# Reading an antibody interface on a WXG100 protein

The surface covered by this antibody Fv is an acidic stretch of two helices and the loop that joins them. It belongs to a WXG100 family type VII secretion target from Promicromonosporaceae. All structures and binding effects described here come from computation, not experiment.

Target sequence, possibly one domain of the protein: MTGDMLGLDIEAVREMANVLRQQAEEVRSTVQDITAQLGETEWMGPDADQFEEEWTNTHASKLNEIAAALENFAGTAEANAAEQEGTSSSL

Starting antibody: VH: EVQLVQSGAEVKKPGSSVKVSCKASGGSIVSHAVSWVRQAPGQGLEWMGGIIAALGVLNYAQKFQGRVTITADESTSTAYMELSSLRSEDTAVYYCARPVVTGGELRESWGQGTLVTVSS VL: NFMLTQPHSVSESPGKTVTISCTRSSGSIEDRYIYWYQQRPGSAPTTVIYRDDKRPSGVPDRFSGSIDSSSNSASLTISGLKTEDEADYYCQSKTKKLFGRVFGGGTKLTVL

The prefixes H: and L: mark the antibody's heavy and light chains, and target residues carry no prefix. Numbering is sequential along each chain. The baseline is the best design so far, initially the starting antibody.

1. The first design puts aspartate in place of H:Ile52, a CDR-H2 residue resting against Thr56. The mutation is expected to enhance affinity and enters the baseline. Aspartate only grazes Thr56, but H:Leu55 shifts from Ala60 to that threonine, L:Phe99 joins it, and L:Tyr33 meets Glu53. A polar residue here may let its neighbours settle more favourably.

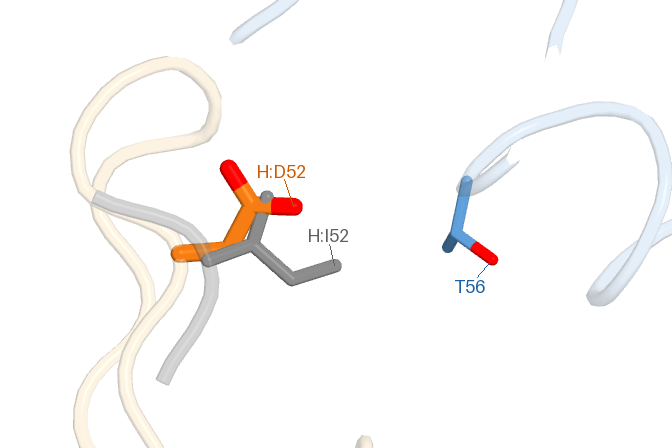
Aspartate (orange) in place of H:Ile52 (gray), beside the target's Thr56 (blue). Here and below, any dashes link polar atoms that lie close in one sampled model; a bond that most other predictions lack is treated as absent in the text.

2. Threonine in place of L:Glu30, which skims Gly45 and Pro46, accompanies arginine in place of L:Lys94, a CDR-L3 residue salt-bridged to Glu53. Predicted affinity stays about level, and neither is kept. Threonine remains peripheral, while arginine pairs with Asp49 and Glu52 and hydrogen-bonds to the Asp49 backbone. This acidic cluster seems able to accommodate either positive side chain.

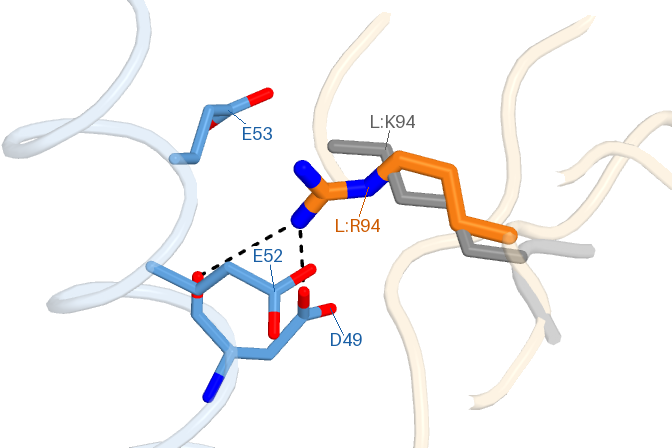
Arginine in place of L:Lys94, with Asp49, Glu52 and Glu53.

3. In CDR-L1, histidine goes in place of L:Arg32, which lies against Asp49 and forms salt bridges with it and Glu52. Enhanced affinity is expected, and the baseline takes the mutation. Histidine stays against Asp49 and hydrogen-bonds to it, while L:Lys94 gains a salt bridge to Glu52 and close contact with Asp49 and Glu53. The shorter side chain may leave the lysine better access to the acids.

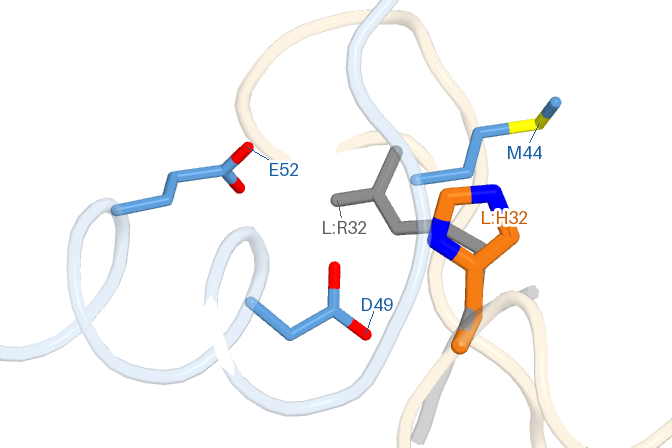
Histidine in place of L:Arg32, with Met44, Asp49 and Glu52.

4. Next comes histidine in place of L:Lys94, which now touches Asp49 and bridges Glu52 and Glu53. This is expected to reduce affinity, so lysine stays. Histidine finds no lasting contact, probably because it is shorter and mostly uncharged at neutral pH.

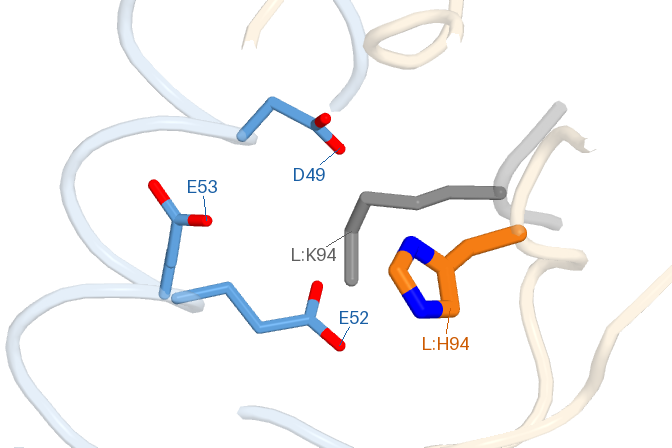
Histidine in place of L:Lys94, with Asp49, Glu52 and Glu53.

5. This design has tyrosine in place of L:Lys94, at the same acidic cluster, and histidine in place of H:Leu106, which brushes Glu53 and Asn57 from CDR-H3. The pair is expected to reduce affinity greatly and is dropped. The complex cannot be modelled reliably, so contacts offer no explanation. Losing the charge is a plausible cause, but either mutation could contribute.

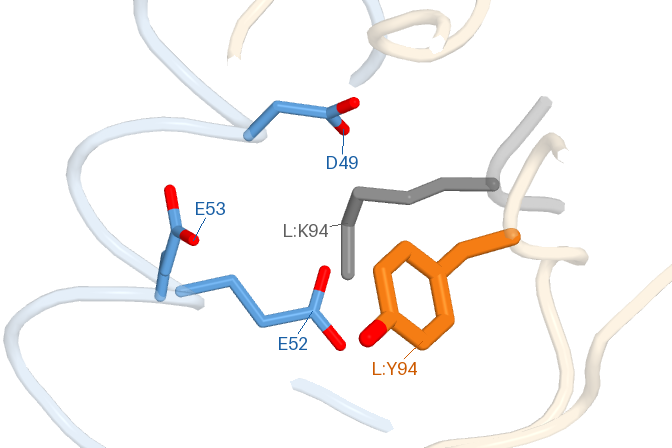
Tyrosine in place of L:Lys94, with Asp49, Glu52 and Glu53.

6. Leucine in place of H:Gly56, which scarcely reaches Gln32, is combined with lysine in place of L:His32, a hydrogen-bond partner of Asp49. Reduced affinity is expected, and the baseline stands. Leucine meets Gln32 and the new lysine pairs with Glu52, but L:Lys94 loses Asp49 and Glu52, and L:Asp31 loses its backbone bond to Gly45. Like the earlier arginine, a long cation here may compete with L:Lys94, although leucine's effect is not isolated.

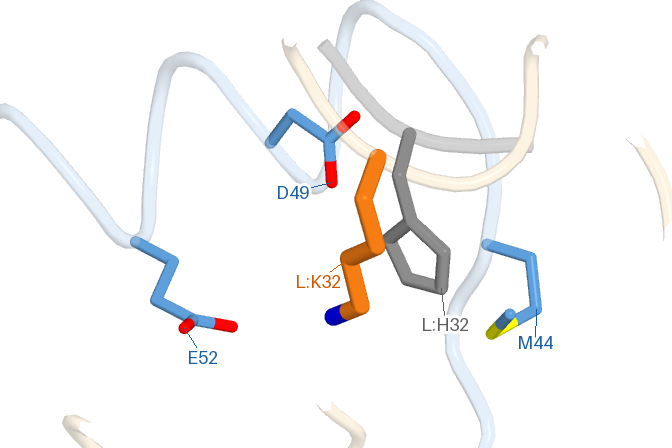
Lysine in place of L:His32, with Met44, Asp49 and Glu52.

7. Asparagine is tried in place of L:Asp31, which leans on Met44 and makes a backbone-to-backbone hydrogen bond with Gly45. Little change in affinity is expected, and aspartate remains. The same contacts persist, suggesting that they do not depend on the side chain's charge.

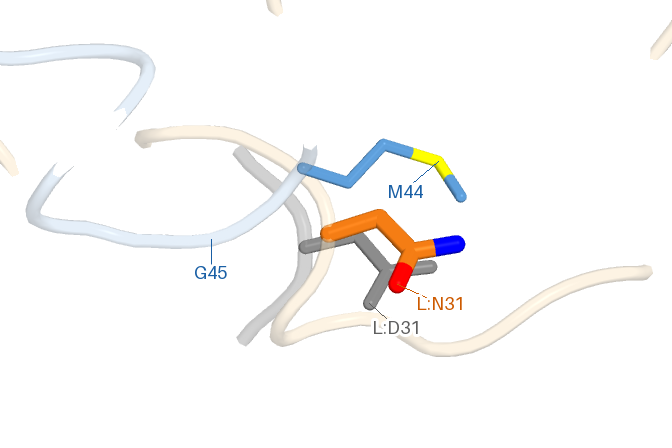
Asparagine in place of L:Asp31, with Met44 and Gly45.

8. In CDR-L3, leucine stands in place of L:Phe99, which sits against Thr56. The mutation is expected to reduce affinity and is set aside. Leucine gives up Thr56 and only brushes Glu52. H:Leu55 regains Ala60, but H:His32 loses its hydrogen bond to the Asn57 backbone. The larger aromatic side chain may help seat both chains on this helix.

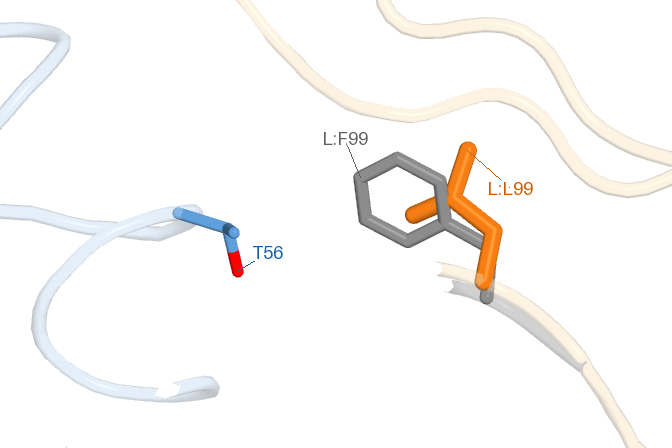
Leucine in place of L:Phe99, with Thr56.

9. Serine goes in place of H:Asp52, which lightly touches Thr56. With predicted affinity essentially unchanged, the baseline keeps aspartate. Serine makes no persistent contact, so the earlier gain here probably owes more to removing isoleucine than to adding negative charge.

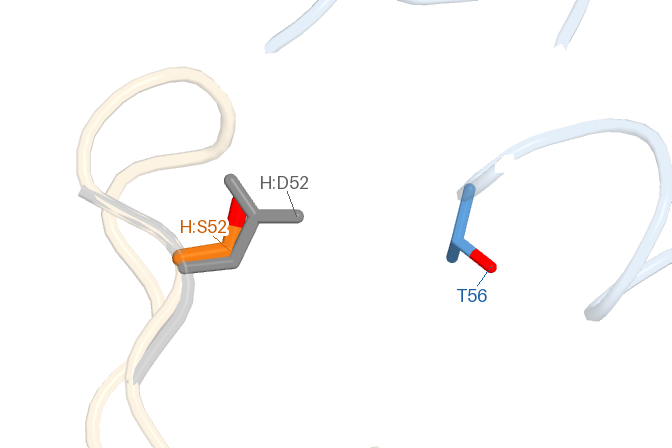
Serine in place of H:Asp52, with Thr56.

10. Asparagine in place of H:His32, the CDR-H1 residue that contacts Asn57 and bonds to its backbone, is paired with leucine in place of L:Phe99, at Thr56. Together they are expected to reduce affinity, and neither carries forward. Asparagine has no stable partner, leucine again abandons Thr56, and H:Leu55 picks up Ala60. Because the leucine is unfavourable alone, any cost of asparagine remains uncertain.

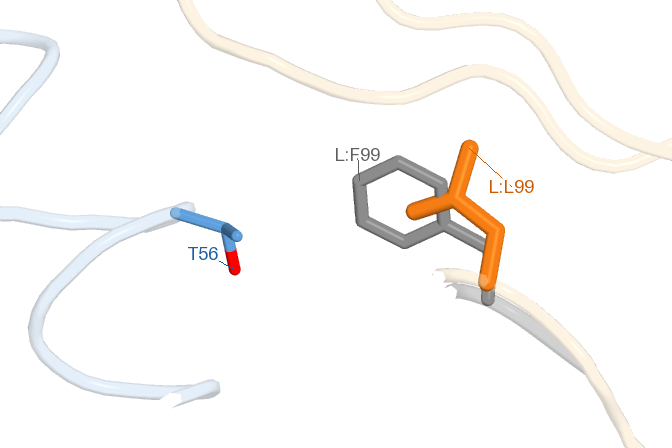
Leucine in place of L:Phe99, shown with Thr56.

11. Here leucine in place of L:Asp31, the contact for Met44 and Gly45, joins tyrosine in place of L:Lys94, the partner of Asp49, Glu52 and Glu53. The expected effect is reduced affinity, so the baseline holds. Leucine retains Met44 but loses the Gly45 bond, and tyrosine makes no sustained contact. At Glu53, H:Leu106 and L:Arg51 gain packing as L:Tyr33 loses it. The missing charge again fits the outcome, though the lost backbone bond may also count.

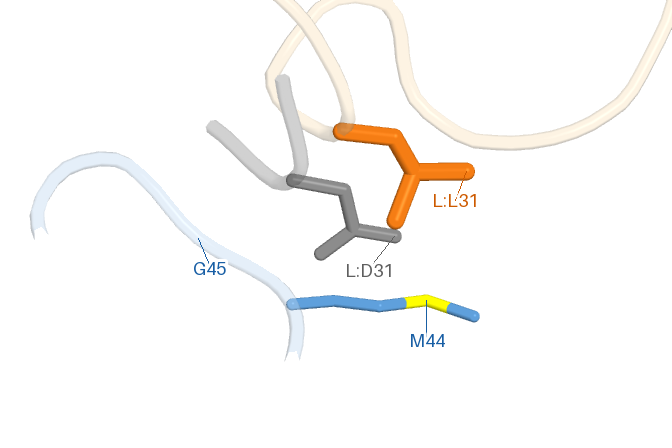
Leucine in place of L:Asp31, with Met44 and Gly45.

12. A single mutation puts serine in place of L:Lys94, amid Asp49, Glu52 and Glu53. It is expected to reduce affinity and is not adopted. Serine merely grazes Asp49, the salt bridges from this position vanish, and L:His32 no longer presses against Asp49. Polarity apparently cannot substitute for reach and positive charge.

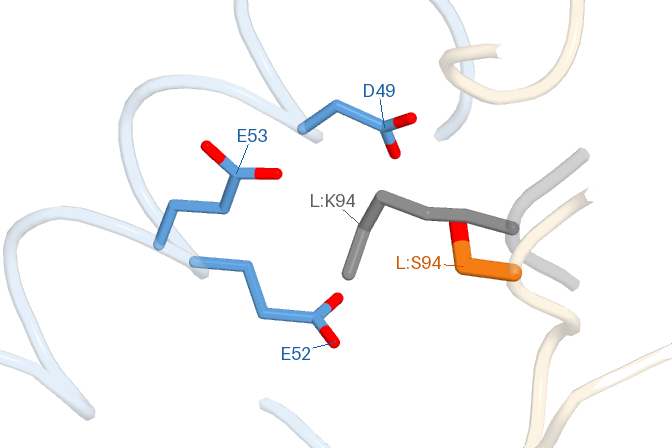
Serine in place of L:Lys94, with Asp49, Glu52 and Glu53.

13. Glutamate in place of H:Ala54, which hardly contacts Gln32 and Asn64, comes with tyrosine in place of L:Leu98, which lies against Leu38, Gly39 and Glu52. This combination is expected to enhance affinity, and both join the baseline. Glutamate rests against Ser61 and Asn64, hydrogen-bonding to the serine. Tyrosine keeps leucine's contacts, adds Thr35 and Thr56, and bonds to the Thr35 backbone, while L:Lys96 gains bonds to the backbones of Leu38 and Thr41. The larger side chains probably cover unused surface, but their shares of the gain are unknown.

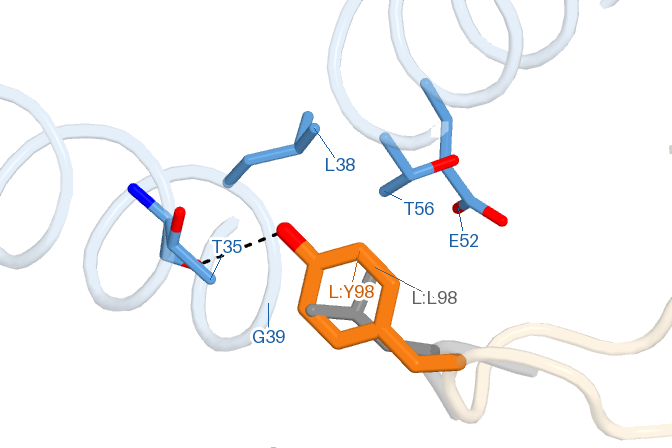
Tyrosine in place of L:Leu98, with Thr35, Leu38, Gly39, Glu52 and Thr56.

14. This design carries glutamine in place of H:Asp52, at the edge of Thr56, and phenylalanine in place of L:Tyr33. That tyrosine covers Pro46, Asp49, Gln50 and Glu53 and hydrogen-bonds to the Pro46 backbone. The mutations are expected to enhance affinity, and both are kept. Glutamine lies against Thr56 and bonds to its backbone. Elsewhere, the H:Ala33 backbone bonds to Asn57, H:Glu54 bonds to Asn64, and H:Leu106 meets Glu53. Phenylalanine loses the Pro46 bond and the Glu53 contact but keeps the rest, including a bond from its own backbone to Asp49. Glutamine's reach looks the likelier cause, though neither mutation is tested alone.

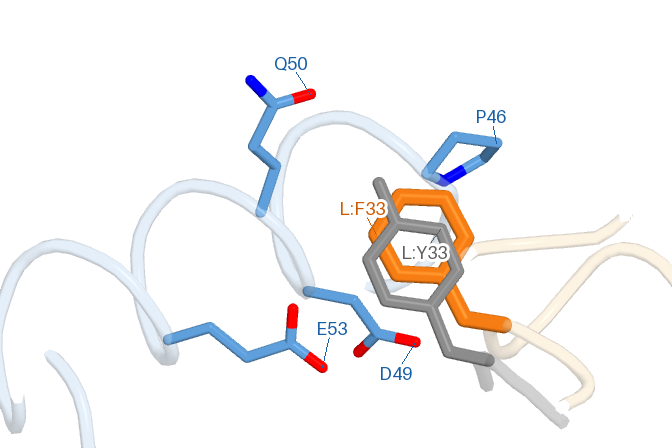
Phenylalanine in place of L:Tyr33, with Pro46, Asp49, Gln50 and Glu53.

15. Leucine in place of L:Tyr35, which hydrogen-bonds to Glu53, is tested with arginine in place of L:Lys96, which bonds to the Leu38 and Thr41 backbones. Affinity is expected to stay much the same, and the baseline is retained. Leucine loses touch with the target, while arginine keeps Thr41 and trades Leu38 for Glu42 and Met44. Packing against Glu53 passes from L:Lys94 to L:Phe33. Gains and losses may cancel, or each mutation may matter little.

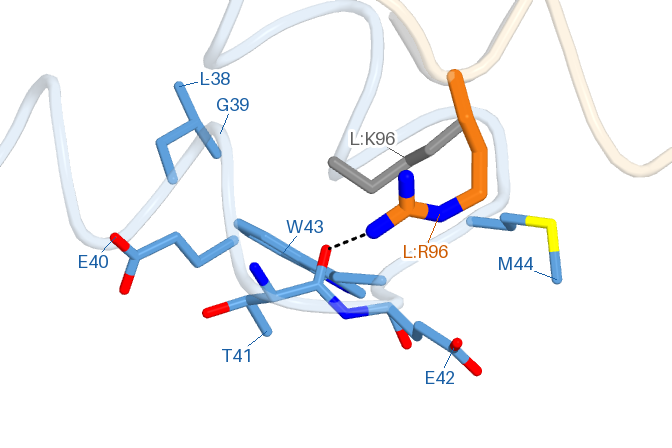
Arginine in place of L:Lys96, with the target segment from Leu38 to Met44.

The best design overall is design 14, which has a confidently modelled interface and is expected to enhance affinity greatly over the start. Its mutations give H:Gln52, H:Glu54, L:His32, L:Phe33 and L:Tyr98.

Its sequence: VH: EVQLVQSGAEVKKPGSSVKVSCKASGGSIVSHAVSWVRQAPGQGLEWMGGIQAELGVLNYAQKFQGRVTITADESTSTAYMELSSLRSEDTAVYYCARPVVTGGELRESWGQGTLVTVSS VL: NFMLTQPHSVSESPGKTVTISCTRSSGSIEDHFIYWYQQRPGSAPTTVIYRDDKRPSGVPDRFSGSIDSSSNSASLTISGLKTEDEADYYCQSKTKKYFGRVFGGGTKLTVL

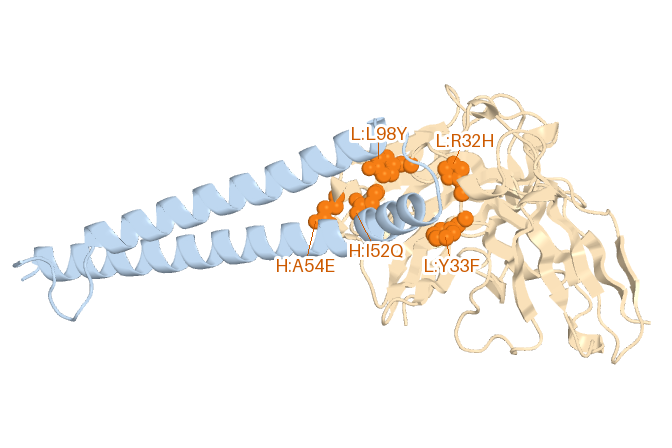
The whole final complex, with the target pale blue, the antibody pale orange and side chains that differ from the start as orange spheres.

For this target, the predictions most clearly favour a long, positive side chain facing Asp49, Glu52 and Glu53. L:Lys94 supplies it, and arginine appears tolerated. Beside it, they prefer the compact hydrogen-bonding L:His32 to another long cation. They also favour the aromatic L:Phe99 against Thr56 and a polar residue at heavy-chain position 52.

With support only from paired mutations, the best model uses L:Tyr98 to span the helices, L:Phe33 to cover Pro46, Asp49 and Gln50, and H:Gln52 and H:Glu54 to extend hydrogen bonds to Thr56, Ser61 and Asn64. The bonds from L:Asp31 to Gly45 and from H:His32 to Asn57 look worth preserving. The predictions argue against removing the charge of L:Lys94, crowding it with a competing cation, or shrinking L:Phe99 to leucine.